# Fitting a minibinder to a CobW C-terminal domain

A phenylalanine on one of the target's strands sits at the heart of this site, where a helix and a loop of the binder meet. The target is the CobW C-terminal domain of zinc-regulated GTPase metalloprotein activator 1 from Dictyostelium discoideum, and the binder is a 94-residue minibinder. Every structure and every change in binding described here is a prediction, with no measurement behind it.

Target sequence: IKSFIYKARRPFNSERLSNVIEKGSAVFGGVLRSKGFSWIASTPELIGMWNLAGVQMTILNYGYWLADLKPHEYPNLDLQKEIKKNWSEPFGDRRQELVFIGGNTMNQSLIESELNNCL

Starting binder: GKTLQQLINELLDLFVDTVFYYDLIMSGASVPSAKQAKSKKQLIKIFKKLAKEAKKLAKQVRKKMKKLGNKDEEIAQFVDEAEDMVDEMEDEVN

Predicted starting complex, target first:
């Protein structure tokens, strides 16, 4: 069993990401599960909740990035501080942060290359 | 009772969640949603619960394999490695 975490501070182009997902096992072969947060250019204010289990992939609306909220929408100061621990100007908290779990056939370099091409 | 495949899928689901929360704790991040944001203390509590349940489920998978006479080396190796990785993550969080 292997794991790695894909991180990036640029949004995914939605069409290119869709094309990578459609490649299926050609890219994600050996991946058993994947989960995380995704930043998608077509809906840049929204947090994508990334889930991959076997052959099934979903990216669901998980609310707004803190960076895209108005001041009256902010959570309390303690929670703002927690979110801001992973803050990077000019992006704020917007990011890709995707955990991948797989076996020996999971190709980390290919997955990272394909996802980087969506940035 | 659950099948072996059901137990393996549940273990995988718990394991990816455990790694997900481990990454948030170690990177100092929170869940980014304002409504779902959690403190580091809350993340550690969730992680420890998931880690305990993942190890409990690993034992259930082994027990089910023994009951069925299933000697699949690949499944046994995944279960052992998942449990070892959970133990390593717990050590780093503590």

The binder's first helix lies across the target's strands, from Arg33 past the central Phe37 to Glu97. The loop that follows reaches target Tyr62 and a helix bearing Leu79, Glu82 and Ile83, while the binder's third helix covers target Ile1. Each step edits the incumbent, meaning the best binder so far, and is compared with it.

## The first helix and the adjoining loop

The first step changes aspartate 23 to serine, and the variant is inferior by the score. Binder Asp23 rests against target Ile5 and pairs with Lys7, although it lies near the like charge of Glu97. Serine hydrogen bonds to Glu97 but gives up both other contacts, apparently a poor exchange here.

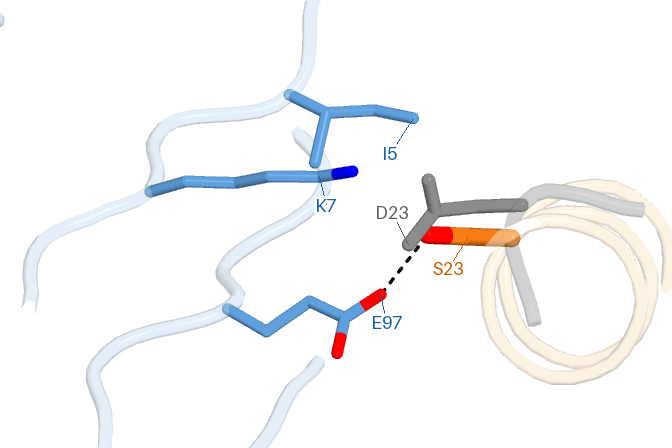
Aspartate 23 to serine beside target Ile5, Lys7 and Glu97, with the old side chain gray, the new one orange and target residues blue. These views use one predicted model apiece and draw its polar contacts as dashes; the discussion ignores those that don't recur across predictions.

Phenylalanine 20 to leucine, valine 31 to glutamine and glutamate 81 to aspartate together come out level with the incumbent. Leucine keeps the ring's contacts with target Gly36, Phe37 and Val99 but leaves Lys35. Glutamine hydrogen bonds to target Tyr62, and aspartate still holds target Ile1. A tie can conceal opposing effects, and tied variants are not carried forward.

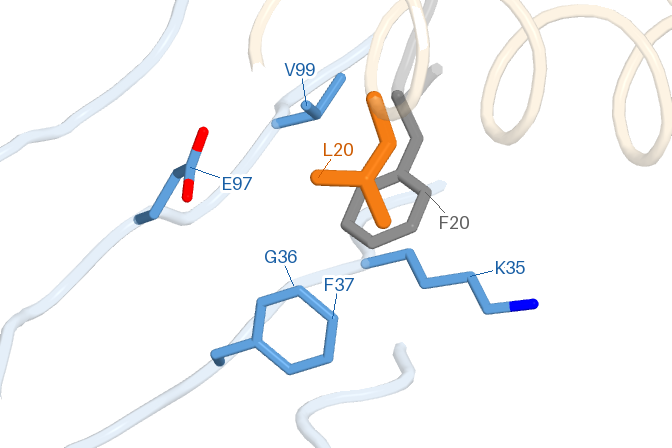
Phenylalanine 20 to leucine, with target Lys35, Gly36, Phe37 and Val99.

The next step combines aspartate 23 to serine, serine 30 to tyrosine, alanine 37 to tyrosine and phenylalanine 78 to isoleucine. It comes out behind in the prediction. Both tyrosines reach target Leu79, binder Tyr37 hydrogen bonds to target Glu82, and isoleucine stays on target Ile1. The added contacts may fail to repay the lost bridge to target Lys7, though no edit is isolated.

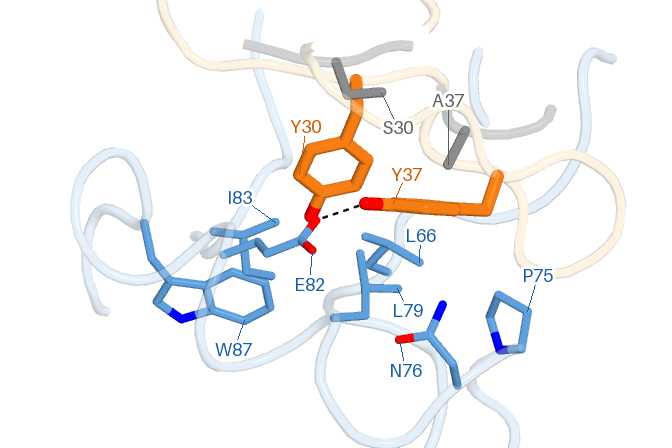
Serine 30 to tyrosine and alanine 37 to tyrosine, near target Leu66, Pro75, Leu79, Glu82 and Ile83.

With phenylalanine 20 to proline, aspartate 23 to serine and alanine 37 to leucine, the design is far inferior by the score. It cannot be placed reliably on the target, so there are no new contacts to read. Proline lacks the backbone hydrogen that a helix needs, making distortion of the first helix a reasonable suspicion.

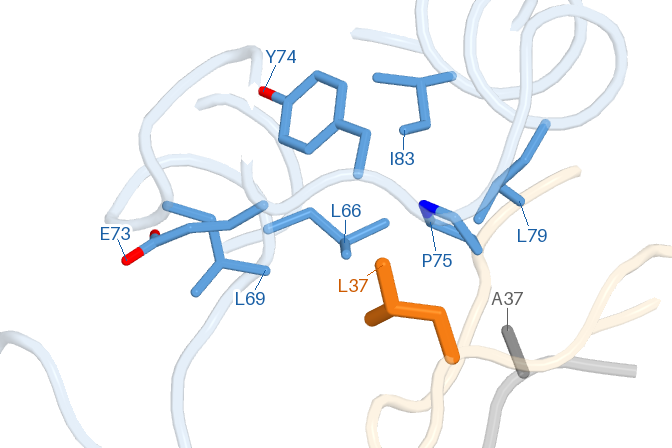
Alanine 37 to leucine, with target Pro75, Leu79 and Ile83 among its surroundings.

## The third helix and the loop's contacts

Glutamine 36 to leucine, phenylalanine 78 to methionine and alanine 82 to leucine leave the prediction essentially unchanged. Binder Leu36 still meets target Tyr62. Around target Ile1, binder Met78 keeps contact, Leu82 and Met85 gain packing, and Phe15 and Glu81 lose it. The packing seems merely to be redistributed.

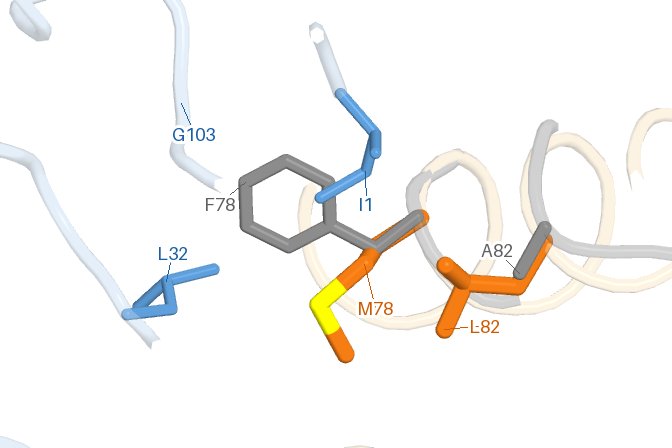
Phenylalanine 78 to methionine and alanine 82 to leucine, beside target Ile1, Leu32 and Gly103.

Changing glutamine 36 to histidine, lysine 38 to leucine and lysine 40 to glutamate produces a tie. Histidine stays against target Tyr62, and leucine, like the lysine before it, only grazes the target's helix. Binder Glu40 adds a salt bridge to target Lys85, but such pairs often yield little when water competes for the charges.

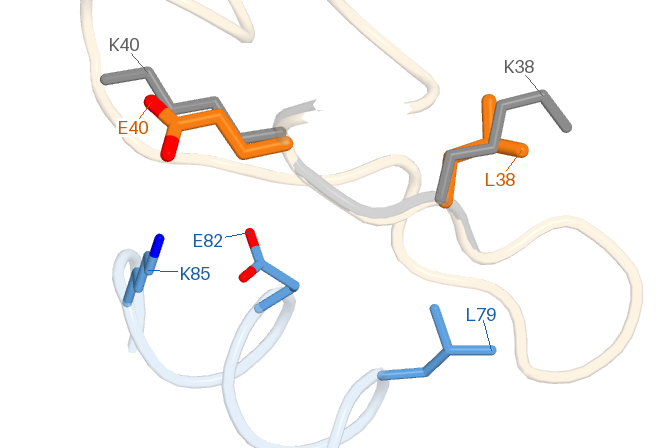
Lysine 40 to glutamate and lysine 38 to leucine, near target Leu79, Glu82 and Lys85.

Aspartate 13 to tryptophan, leucine 24 to histidine, valine 31 to tryptophan and proline 32 to leucine come out far behind in the prediction. The salt bridge from binder position 13 to target Arg33 disappears. Binder Pro32 nestles among target Phe37, Ile47 and Trp65, whereas leucine reaches only Phe37. Either loss could outweigh the new hydrogen bonds from binder His24 and Trp31.

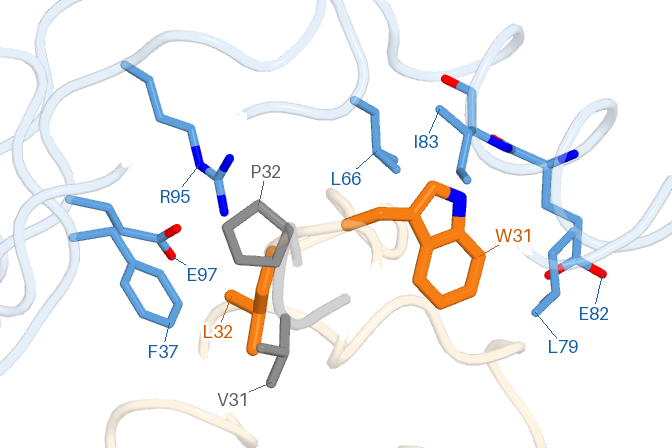
Proline 32 to leucine and valine 31 to tryptophan, with target Phe37, Glu82, Ile83 and Arg95.

Alanine 76 to glutamate, made alone, makes no clear difference by the score. Neither residue at this third-helix position keeps a steady hold on the target, which probably explains the indifference.

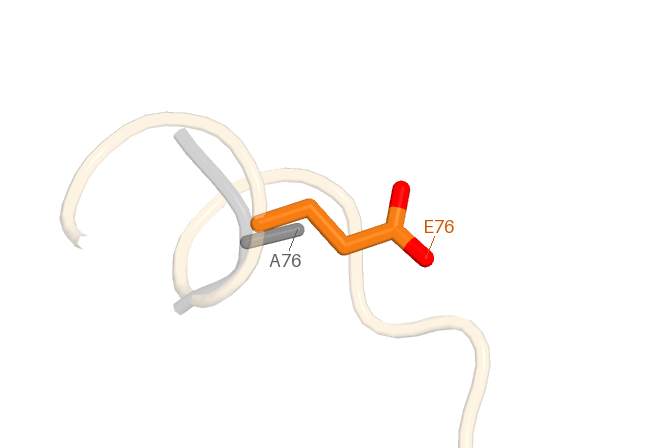
Alanine 76 to glutamate, with no target residue close enough to draw.

Glutamate 81 to aspartate on its own finishes even with the incumbent. Both acids touch target Ile1 and hydrogen bond to its backbone, so the shorter side chain appears sufficient.

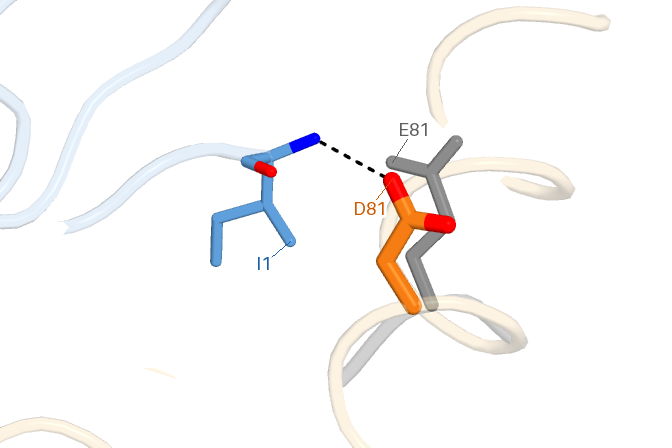
Glutamate 81 to aspartate beside target Ile1.

## The target's strands and flanking helix

The next step joins phenylalanine 15 to leucine, valine 19 to alanine, aspartate 23 to serine and methionine 85 to isoleucine. The prediction is about the same. The smaller residues at binder positions 15 and 19 largely withdraw from target Ile1, Val99 and Ile101. Meanwhile, binder Ile85 settles on Ile1, and binder Ser23 and Ser27 hydrogen bond to target Glu97, perhaps in compensation.

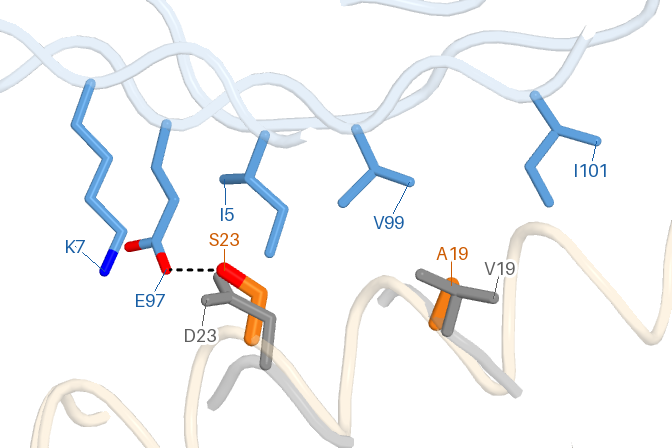
Aspartate 23 to serine and valine 19 to alanine, over target Ile5, Lys7, Glu97, Val99 and Ile101.

Serine 39 to tyrosine is inferior by the score. The serine lies against target Glu82, while the tyrosine instead meets target Asn76, Asp78 and Leu79. Elsewhere in the loop, binder Val31 leaves target Tyr62 and binder Ala34 leaves target Pro75, suggesting that accommodating the ring disturbs the loop's fit.

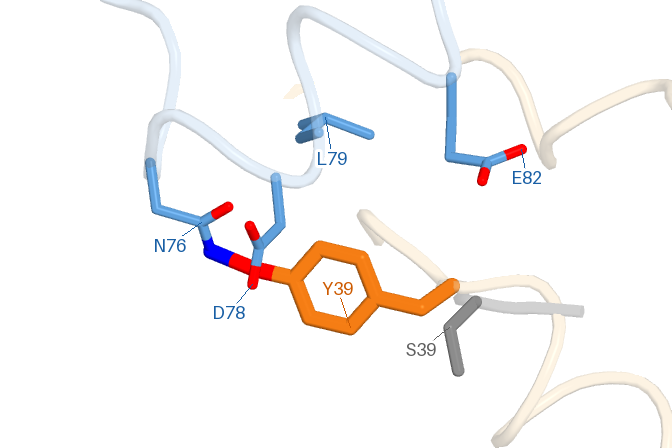
Serine 39 to tyrosine, with target Asn76, Asp78, Leu79 and Glu82.

Phenylalanine 20 to leucine, now alone, comes out ahead in the prediction and gives a new incumbent. Leucine retains target Gly36, Phe37 and Val99 and releases Lys35, against which binder Val16 and Asp17 now pack. The smaller side chain may let the helix sit more snugly. Since aspartate at binder position 81 is neutral alone, glutamine at 31 plausibly masks this benefit in the earlier combination.

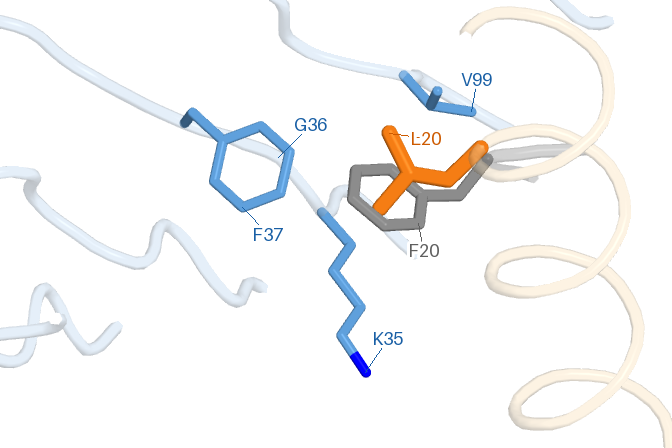
Phenylalanine 20 to leucine, facing target Lys35, Gly36, Phe37 and Val99.

## The charged borders of the strands

With binder Leu20 in place, the next step makes asparagine 9 to aspartate, aspartate 23 to serine, glutamine 36 to histidine and phenylalanine 78 to methionine. It ties with the incumbent. Binder Asp9 gains a salt bridge to target Arg33 as position 23 loses its bridge to target Lys7, and these may cancel. Histidine and methionine keep their predecessors' partners.

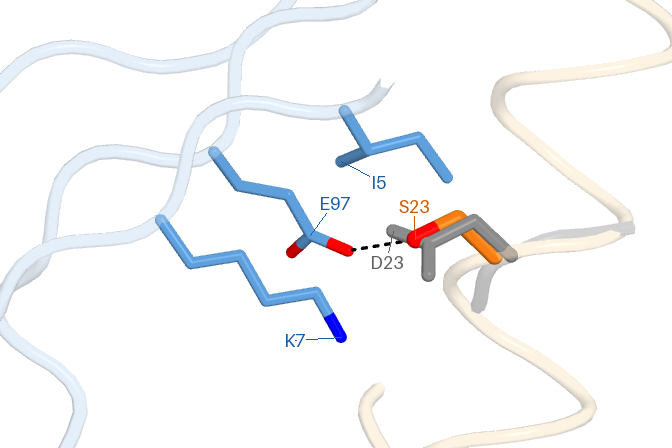
Aspartate 23 to serine, among target Ile5, Lys7 and Glu97.

Aspartate 23 to serine, alanine 29 to glutamate and glutamate 81 to aspartate together are level by the score. Binder position 29 trades a contact with target Asn86 for salt bridges to Arg9 and Arg95. The charges match well, but the lost bridge to target Lys7 and reduced packing on Lys35 may offset them.

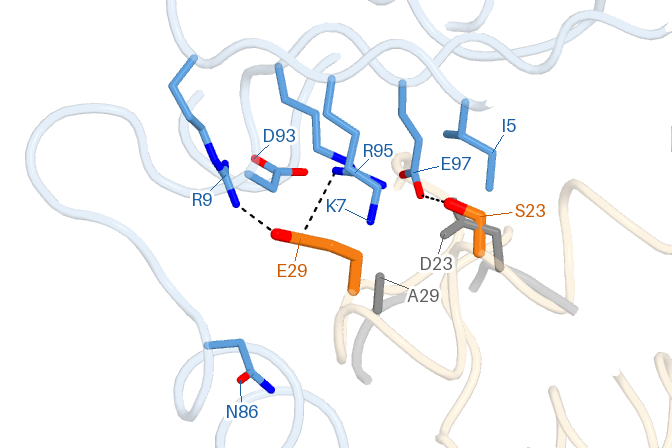
Aspartate 23 to serine and alanine 29 to glutamate, with target Lys7, Arg9, Arg95 and Glu97.

A variant carrying aspartate 13 to glutamine, valine 19 to tyrosine, aspartate 23 to serine and methionine 85 to leucine falls far behind in the prediction. Tyrosine spreads over target Ser3, Phe4 and Ile5, yet target Arg33 loses both its salt bridge to binder position 13 and a hydrogen bond from binder Asn9. This is another large setback involving removal of Asp13, although the tyrosine's bulk could also contribute.

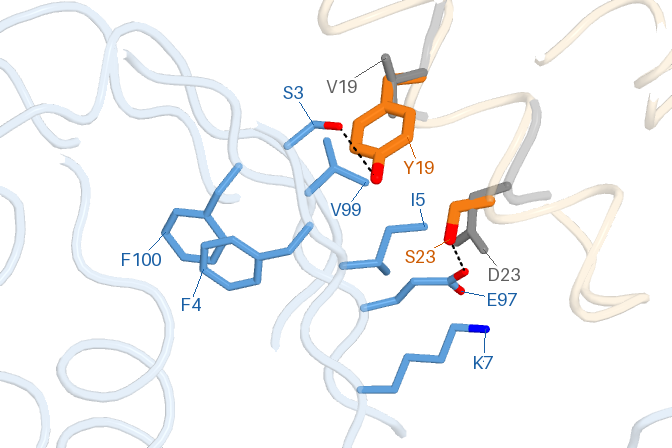
Valine 19 to tyrosine and aspartate 23 to serine, over target Ser3, Phe4, Ile5, Glu97 and Val99.

Aspartate 23 to serine, alanine 29 to glutamate, serine 33 to glycine and glutamine 36 to histidine prove slightly superior by the score, and all four enter the incumbent. Binder Glu29 again pairs with target Arg9 and Arg95, this time with the packing on Lys35 intact. Binder Gly33 leaves target Tyr62 and makes a backbone hydrogen bond to Asp93, while binder His36 hydrogen bonds to both the side chain and backbone of Tyr62. Earlier His36 variants only pack there, so glycine's flexibility may help, but no single edit can claim the small gain.

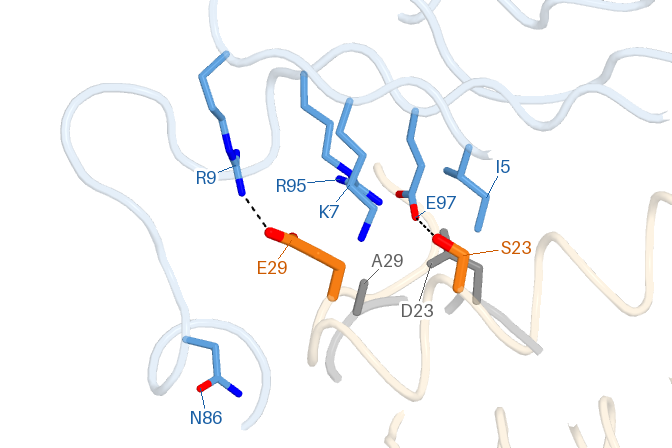
Aspartate 23 to serine and alanine 29 to glutamate, near target Ile5, Arg9, Arg95 and Glu97.

## Around the target's first residue

Methionine 85 to asparagine leaves the design about even with the incumbent. Both side chains merely brush target Ile1, so there is probably little to lose. Binder Ala82 gains contact with that residue as binder Glu81 sheds its packing there.

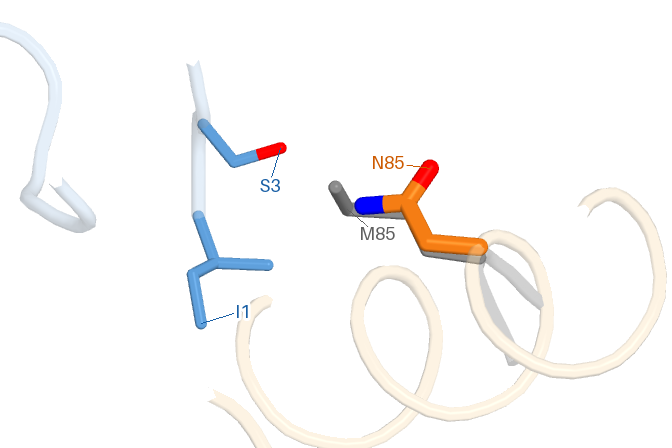
Methionine 85 to asparagine, beside target Ile1 and Ser3.

Phenylalanine 15 to leucine, leucine 24 to methionine and lysine 48 to asparagine come out ahead in the prediction and are kept. Binder Leu15 holds target Ile101 but releases Ile1, binder Met24 only skims the surface, and position 48 has no lasting contact. Binder Leu20 now reaches target Glu97, and binder Met85 reaches target Ser3. These modest shifts do not clearly explain the gain.

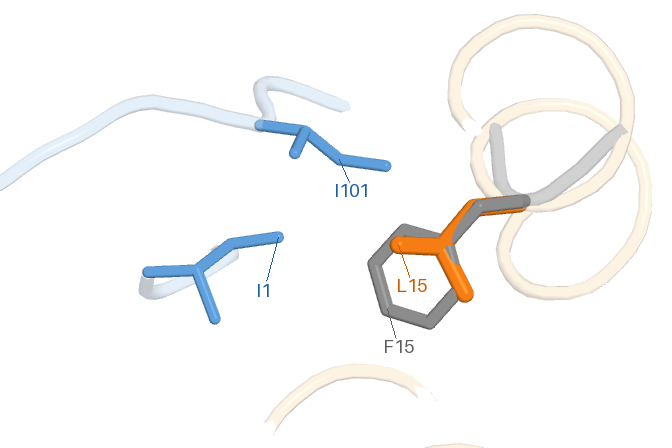
Phenylalanine 15 to leucine, with target Ile1 and Ile101.

## The whole interface

This last incumbent is the best design overall, far superior to the start by the score and with a confidently predicted interface. It carries Leu15, Leu20, Ser23, Met24, Glu29, Gly33, His36 and Asn48.

Final binder: GKTLQQLINELLDLLVDTVLYYSMIMSGESVPGAKHAKSKKQLIKIFNKLAKEAKKLAKQVRKKMKKLGNKDEEIAQFVDEAEDMVDEMEDEVN

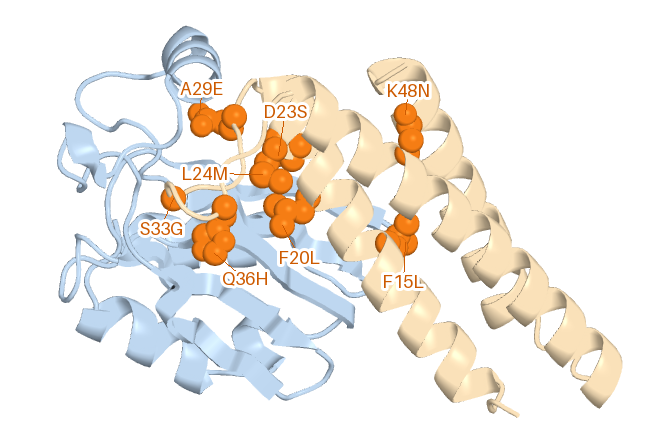
The final complex, with the target pale blue, the binder pale orange and side chains that differ from the start as orange spheres.

The predictions favor a first helix that lays medium-sized aliphatic side chains on the target's strands, at binder positions 12, 15, 16, 19 and 20. Leu20, against target Phe37, has the clearest individual support. Beside this strip, binder Asp13 and Asp17 supply acids for target Arg33 and Lys35.

In the loop, the favored design keeps Pro32 against target Phe37, Ile47 and Trp65. It adds an acid at 29 for the target's arginines, glycine at 33 and histidine at 36 for target Tyr62. These are supported only as a set with binder Ser23, which alone is unfavorable in the starting design. The third helix is more permissive, accepting methionine at 78 and either acid at 81 around target Ile1.

The predictions argue against tyrosine at binder position 39. Less directly, they warn against proline within the first helix, bulky rings at 19 or 31, and giving up Asp13 or Pro32. Extra contacts offer little predicted binding benefit when they displace the packing and charge pairs already in place.